User: The target is a PaaI family thioesterase from Pseudomonadota, possibly a single domain of it: MANPADIVPFAKLTGIEIQTLEKDRVVGTLTVRSEICNIASGPAASIHGGALMTFADALGAFGAFQNLPEGCEASTTSESKTNFLSHAPIGSVLTGEAVPLKVGKRLSVWQTKITREDGELVAVVTQSQIYL

The starting design is a 69-residue minibinder: MSLEERLARLEESIRRARSRYEKLTQRIEVAKRRGERYGEDEERNYFARAVLEQLEALRADLRRKLAAV

In silico complex, binder last:
Amino acid sequence: MANPADIVPFAKLTGIEIQTLEKDRVVGTLTVRSEICNIASGPAASIHGGALMTFADALGAFGAFQNLPEGCEASTTSESKTNFLSHAPIGSVLTGEAVPLKVGKRLSVWQTKITREDGELVAVVTQSQIYL
Amino acid sequence: MSLEERLARLEESIRRARSRYEKLTQRIEVAKRRGERYGEDEERNYFARAVLEQLEALRADLRRKLAAV
């Protein structure tokens, strides 16, 4: 029970951990395990693109909730675009940093940069969160 | 920004998150008593709880940092 994000079942499945949760900055980590890779083992095994998408979606969702406007009760992802830039092999610890590009009354837009420990950019995600 | 200022922002976030969680919890309880649908509210309340618990964990971490200074 060390990771509060585990209450969200898919975050538990992937192993996302939140390190910073502020209105204008959300930082998390994700360790690349075989279960979230493109193939199960071997030197070609690298994090699956869907796990990267999930990682960024979670960070943006937490950020959007921190900015929930008066009168709104939820937020949801309405659009997400991912650029996959580098591989991340099994054992890598990835850092995702989500910052808002815009926070409005009807939606907010978040950009998440996902990097390897050596600083190399693994993916960049831009997503829209609609307030309900 | 100082650790004290970060803690103050975090406390505000916690108060808002708690209020949302408690409102949804109460709304679900009322719906159950009335035999009405509450599945959408349950989904929203799961995330509201996740946000609240995450903020509380971060506050505990920040308080430890302040105590070490």
């Amino acid at each position: 029970m060390a990771n509060p994000a585990d209450i969200v079942p898919f975050a538990k499945l992937t192993g996302i951990e939140i390190q910073t949760l502020e209105k204008d900055r959300v930082v998390g980590t994700l360790t690349v395990r075989s279960e979230i890779c493109n193939i199960a083992s071997g030197p070609a095994a690298s994090i699956h693109g869907g796990a990267l998408m999930t990682f960024a979606d979670a960070l943006g969702a937490f950020g959007a909730f921190q900015n929930l406007p008066e009168g709104c009760e939820a937020s949801t992802t309405s659009e997400s675009k991912t650029n996959f830039l580098s591989h991340a092999p099994i054992g890598s610890v990835l850092t995702g940093e989500a910052v808002p590009l815009k926070v409005g009354k009807r939606l907010s837009v978040w950009q998440t940069k996902i990097t390897r420990e050596d600083g190399e950019l693994v993916a960049v995600v831009t997503q829209s969160q609609i307030y309900l | 920004m100082s650790l004290e200022e970060r803690l103050a922002r975090l406390e505000e976030s916690i108060r808002r998150a708690r209020s949302r969680y408690e409102k949804l919890t109460q709304r679900i309880e009322v719906a159950k008593r009335r035999g009405e649908r509450y599945g959408e509210d349950e989904e929203r309340n799961y995330f509201a709880r996740a946000v609240l618990e995450q903020l509380e964990a971060l506050r505990a971490d920040l308080r430890r940092k302040l105590a070490a200074v």

Where do they meet?

Advisor: All structures and binding outcomes here are computed predictions, not measurements. The binder's second helix lies across a largely hydrophobic target surface that includes Ile7, Ile18, Leu21, Phe62 and Phe65. Its first helix reaches polar target residues such as Gln66 and Glu73.

User: What does arginine in place of Lys23, in the binder's first helix, do?

Advisor: Predicted binding is much weaker. Lys23 has no lasting contact with the target, and with arginine the binder cannot be placed reliably. The contacts do not explain why so conservative a swap costs so much.

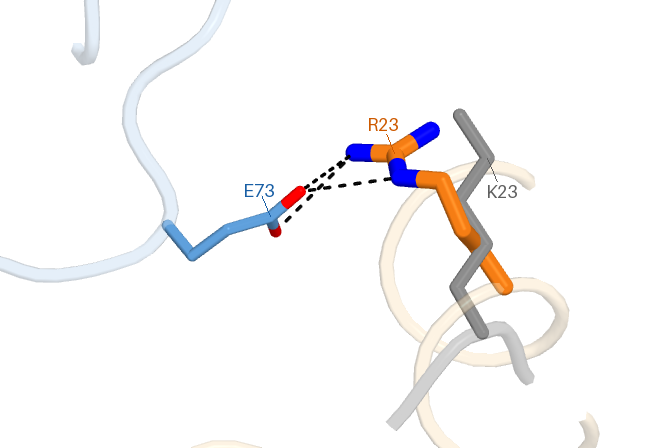
Arginine in place of binder Lys23, with the old side chain gray, the new one orange and target Glu73 blue. Throughout, dashed lines are the polar contacts of just the one model drawn; some don't hold up in repeat predictions, and the text doesn't count them.

User: And leucine in place of Ala50, in the second helix?

Advisor: This candidate ranks far worse. Ala50 rests against target Ile7, whereas the leucine version has no dependable bound arrangement. The larger side chain may not fit in this setting.

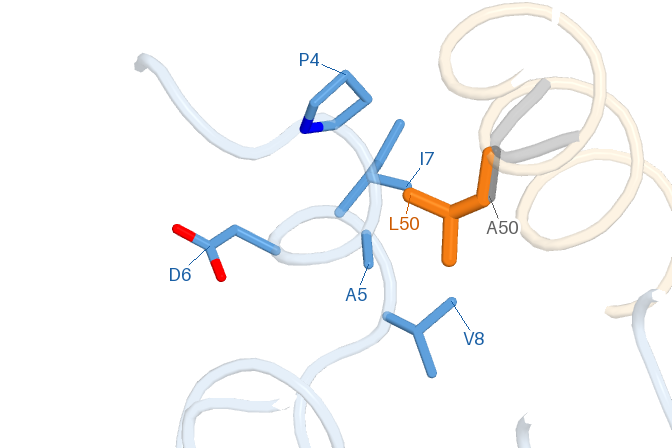
Leucine in place of Ala50, overlaid on the earlier design's pose, with target Pro4 through Val8.

User: What about aspartate in place of Tyr46, a turn earlier?

Advisor: The swap is predicted to be deleterious. Tyr46 only grazes target Ile7, yet with aspartate the binder's position becomes uncertain. That faint contact offers little explanation.

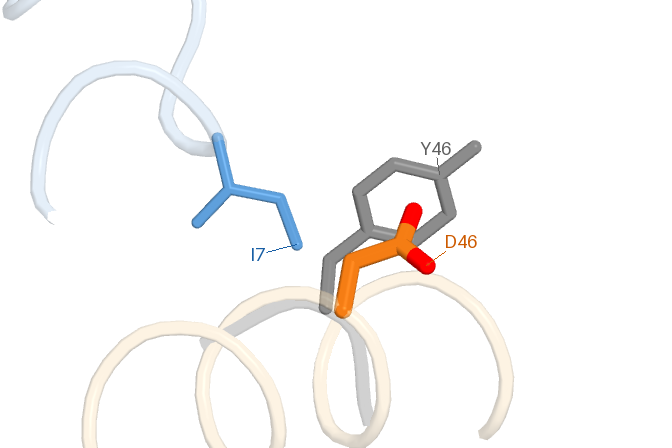
Aspartate in place of Tyr46, overlaid on the earlier design's pose, with target Ile7.

User: How does threonine in place of Gln54, in the same helix, fare?

Advisor: Predicted binding is much stronger, and this becomes the working design. Glutamine lies against target Pro4, Ile18 and Leu21; threonine keeps Ile18 and Leu21 and trades Pro4 for Phe62. Binder Tyr46 also reaches target Pro9, and binder Glu53 meets target Ile7. A short, methyl-bearing side chain plausibly suits this hydrophobic patch better than a long polar amide.

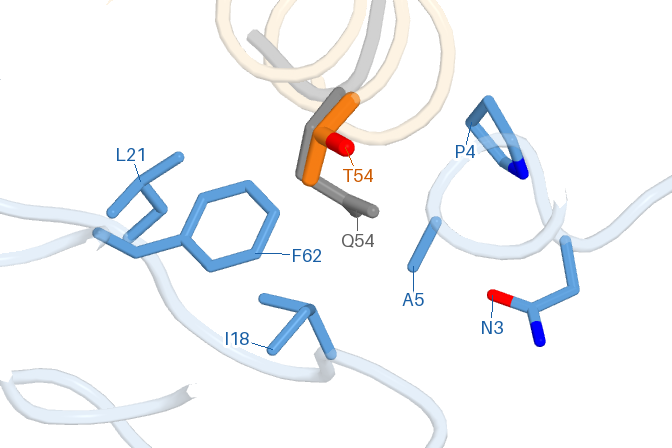
Threonine in place of Gln54, with target Pro4, Ile18, Leu21 and Phe62.

User: What happens with isoleucine in place of nearby Val51?

Advisor: It ranks far worse than the working design. Valine sits against target Phe62 and Phe65. Isoleucine keeps both and adds Leu21, while binder Arg44 picks up target Glu73. Added contact need not mean better fit, and the extra bulk may crowd an already filled space.

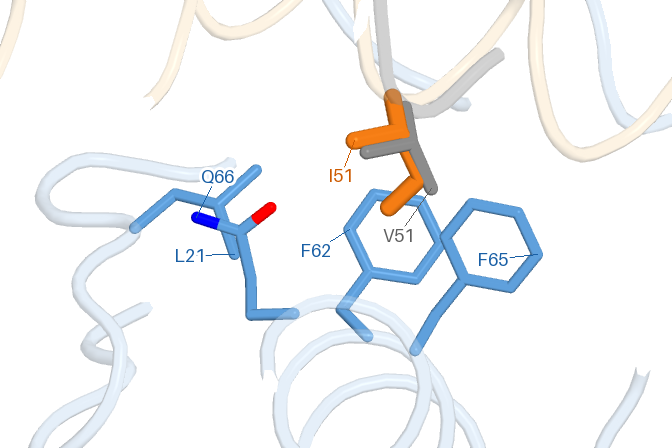
Isoleucine in place of Val51, with target Leu21, Phe62, Phe65 and Gln66.

User: And glutamate in place of Leu55, a turn farther along?

Advisor: This is predicted to be strongly deleterious. Leucine touches target Leu21 and Gln66; glutamate still meets Leu21 and hydrogen-bonds to Gln66. However, binder Arg9 loses its salt bridge to target Asp24, and binder Arg20 its hydrogen bond to the backbone of target Leu68. The new bond probably cannot repay those losses and the cost of a charge beside a hydrophobic residue.

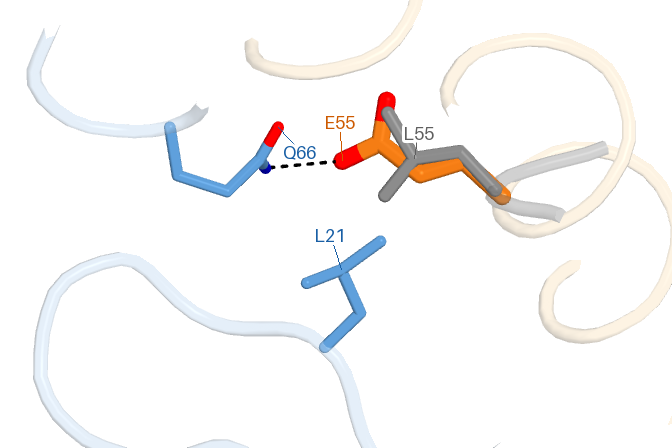
Glutamate in place of Leu55, with target Leu21 and Gln66.

User: What about aspartate in place of Leu58, also in the second helix?

Advisor: The candidate ranks far worse. Leu58 covers target Gln19, Thr20 and Leu21 on a strand, and with aspartate no convincing complex emerges. A short, charged group is likely a poor substitute for that nonpolar cover.

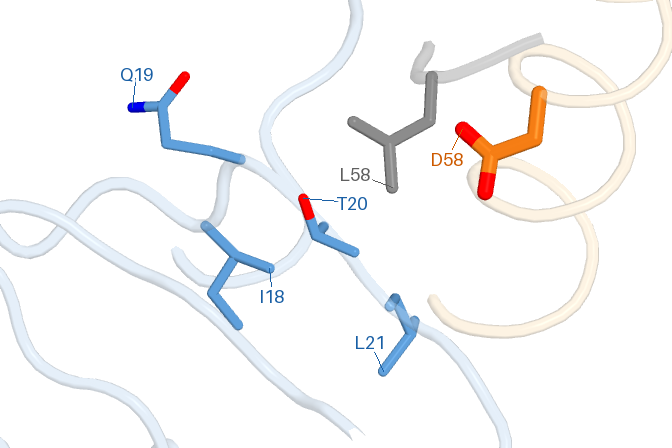
Aspartate in place of Leu58, with target Ile18 through Leu21.

User: How about serine in place of Leu55?

Advisor: Predicted binding is weaker. Where leucine leans on target Leu21 and Gln66, serine just brushes Leu21. A salt bridge appears between binder Arg6 and target Glu22, but apparently does not make up for the lost packing. Both polar replacements suggest that position 55 needs hydrophobic bulk.

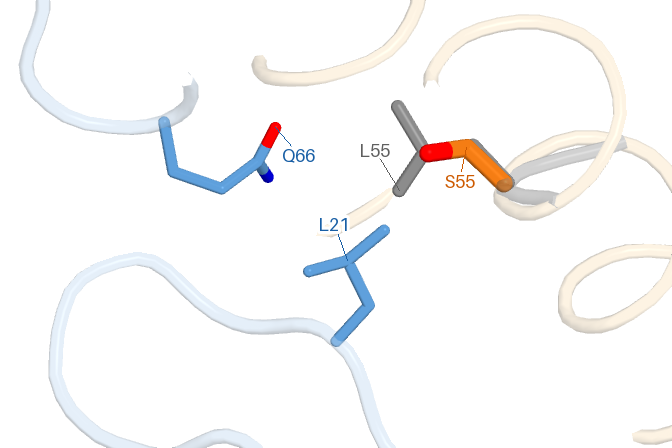
Serine in place of Leu55, with target Leu21 and Gln66.

User: And valine in place of Leu58?

Advisor: It ranks worse. Leucine's packing along target Gln19 to Leu21 gives way to glancing contact with Ile18 and Gln19, although binder Arg6 gains target Glu22 and binder Arg44 gains target Glu73. Valine is hydrophobic but seems too short to cover the strand.

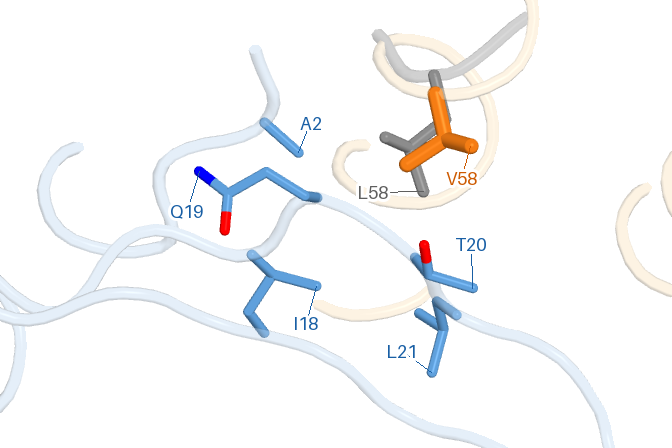
Valine in place of Leu58, with target Ala2 and Ile18 through Leu21.

User: What comes of combining glutamate in place of Leu55, serine in place of Ala57 and phenylalanine in place of Leu58?

Advisor: Together they make predicted binding much weaker. The original leucines span target Gln19 to Leu21 and Gln66, and binder Ala57 touches target Pro4. The candidate has no trustworthy placement. Glutamate is already deleterious alone and could account for this, so the other swaps cannot be judged separately.

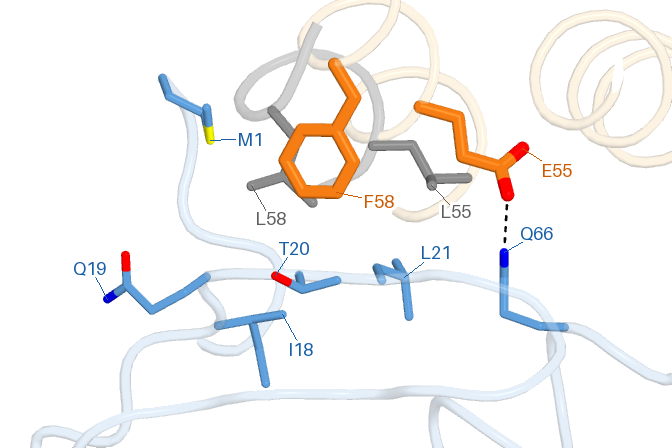
Phenylalanine in place of Leu58 and glutamate in place of Leu55, with target Ile18 through Leu21 and Gln66.

User: What does methionine in place of Leu58 do?

Advisor: It is predicted to be strongly deleterious. Methionine retains leucine's contacts with target Gln19, Thr20 and Leu21 and adds Ile18, so the contacts leave the drop unexplained. Leucine's particular shape may matter, and a more flexible chain may cost more to hold still.

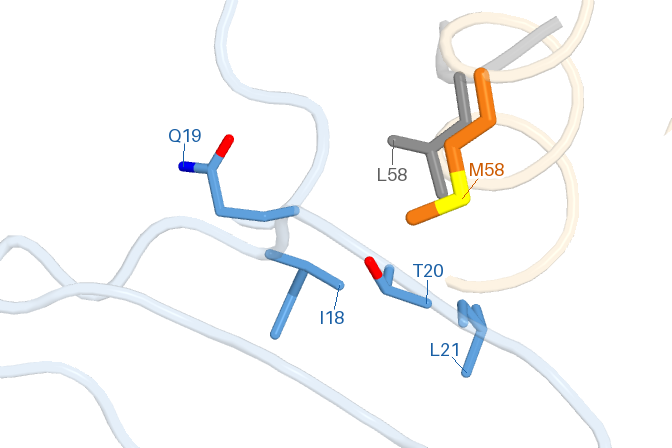
Methionine in place of Leu58, with target Ile18 through Leu21.

User: And arginine in place of Tyr46?

Advisor: This ranks far worse. In the working design, tyrosine lies against target Ile7 and Pro9 and hydrogen-bonds to the Ile7 backbone. Arginine keeps only the Ile7 packing. Elsewhere the second helix gains contacts with target Pro4 and Ile7 and loses some with Ala61, Phe65 and Ala74, which suggests an unfavorable shift across the site.

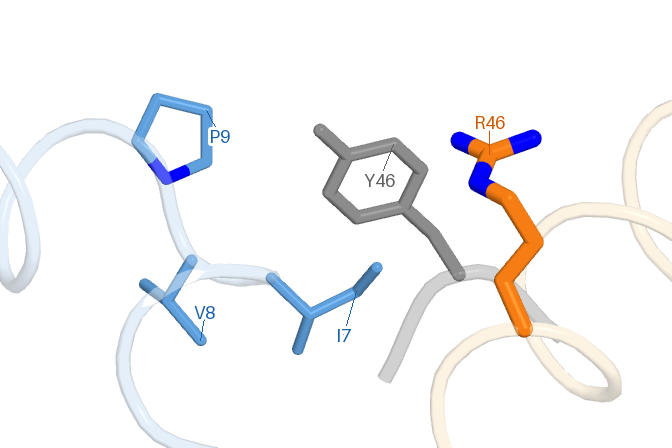
Arginine in place of Tyr46, with target Ile7, Val8 and Pro9.

User: How does tyrosine in place of Leu10, in the first helix, fare?

Advisor: Predicted binding is stronger, and Tyr10 joins Thr54 in the working design. Leucine makes no consistent target contact, while tyrosine settles against target Leu21 and Glu22 and hydrogen-bonds to the Leu21 backbone. Binder Arg6 also forms a salt bridge with that glutamate. The long ring and its hydroxyl appear well suited to reaching an exposed strand edge.

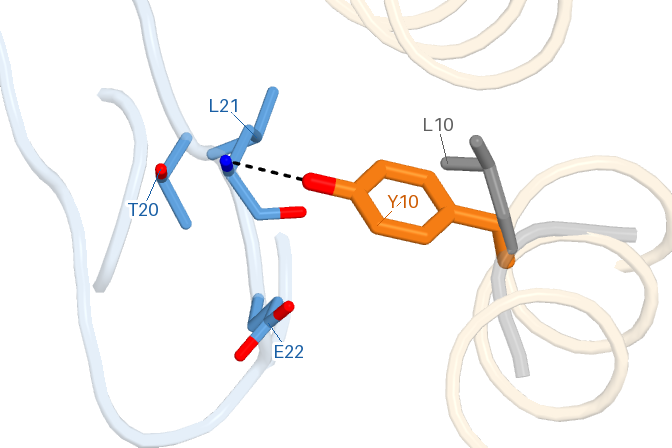
Tyrosine in place of Leu10, with target Thr20, Leu21 and Glu22.

User: What about isoleucine in place of Arg20, in the same helix?

Advisor: The swap is predicted to be beneficial and is carried forward. Arginine contacts target Phe65 and Leu68 and hydrogen-bonds to the Leu68 backbone. Isoleucine touches only Phe65, but binder Arg16 now bonds to the target backbone at Gln66 and Leu68. The work may be better divided, with a nonpolar side chain on the aromatic ring and a neighbor supplying hydrogen bonds.

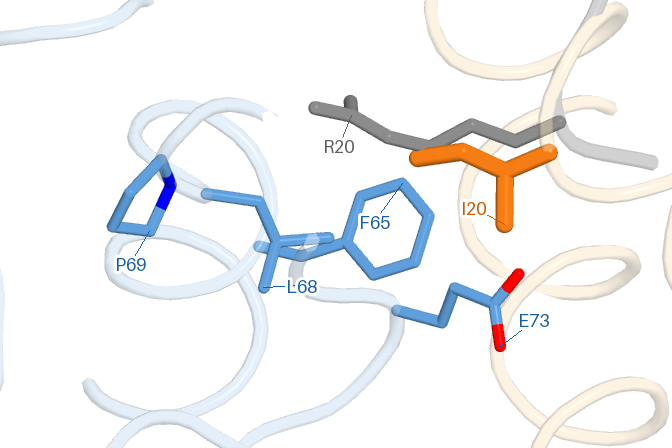
Isoleucine in place of Arg20, with target Phe65, Leu68, Pro69 and Glu73.

User: What comes of combining valine in place of Ile14, in the first helix, with aspartate in place of Tyr46 and leucine in place of Ala50?

Advisor: The candidate ranks better, and all three swaps enter the working design. Neither residue at position 14 keeps contact with the target. Asp46 still touches target Ile7 but gives up tyrosine's backbone bond and Pro9 contact, while position 50 moves from target Ile7 to Phe62. Target Glu73 gains packing from binder Ile20 and Leu24 and is no longer near the like charge of binder Asp41, though it loses a salt bridge to binder Arg44. Binder Phe47 leaves target Val8.

Asp46 and Leu50 are each deleterious alone in the starting design, so context evidently matters. Perhaps leucine can now reach the aromatic patch, but no single swap can take the credit.

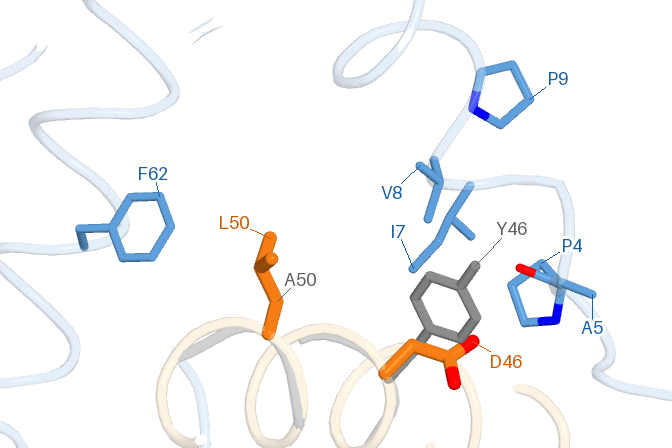
Aspartate in place of Tyr46 and leucine in place of Ala50, with target Pro4, Ile7, Val8, Pro9 and Phe62.

User: And lysine in place of Arg44, in the second helix?

Advisor: It is predicted to be neutral, so the working design keeps arginine. Arg44 rests on target Ala74 and Leu132. Lysine keeps Ala74, loses Leu132 and forms a salt bridge with target Glu73, which again sits near binder Asp41. The gains and losses may roughly cancel.

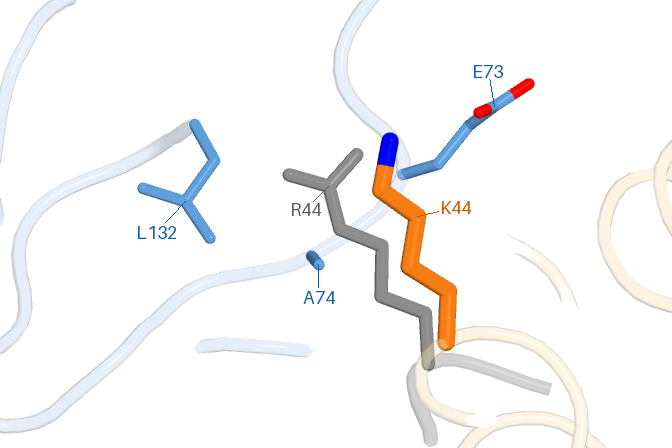
Lysine in place of Arg44, with target Glu73, Ala74 and Leu132.

User: Which design ranks best overall?

Advisor: It is the one carrying Tyr10, Val14, Ile20, Asp46, Leu50 and Thr54: MSLEERLARYEESVRRARSIYEKLTQRIEVAKRRGERYGEDEERNDFARLVLETLEALRADLRRKLAAV

Its predicted binding is much stronger than the starting design's, and its interface is modelled with confidence.

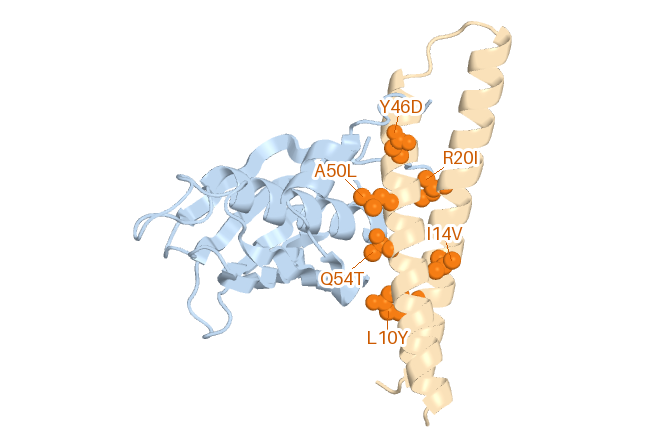
The whole final complex, with the target pale blue, the binder pale orange and side chains that differ from the start as orange spheres.

User: What does this target want from a binder?

Advisor: The predictions favor a closely fitted hydrophobic center. Binder Ala17, Ile20, Phe47, Ala48, Leu50 and Val51 cover the patch formed by target Phe62 and Phe65. Along the target strand from Ile18 to Leu21, they favor a compact threonine at binder position 54 and leucines at 55 and 58, with a tyrosine at 10 bonding to the strand's backbone.

Polar contacts line the rim. Binder Arg6 pairs with target Glu22, binder Lys23 and Arg27 pair with target Glu73, and binder Ser13 hydrogen-bonds to target Gln66. Binder position 44 accepts arginine or lysine.

The predictions disfavor polar replacements for Leu55 or Leu58, arginine at 46, and even mild changes such as isoleucine at 51, valine or methionine at 58 and, in the starting design, arginine at 23. Aspartate at 46 and leucine at 50 are favored only in combination with other swaps, so these positions are best judged together with their surroundings.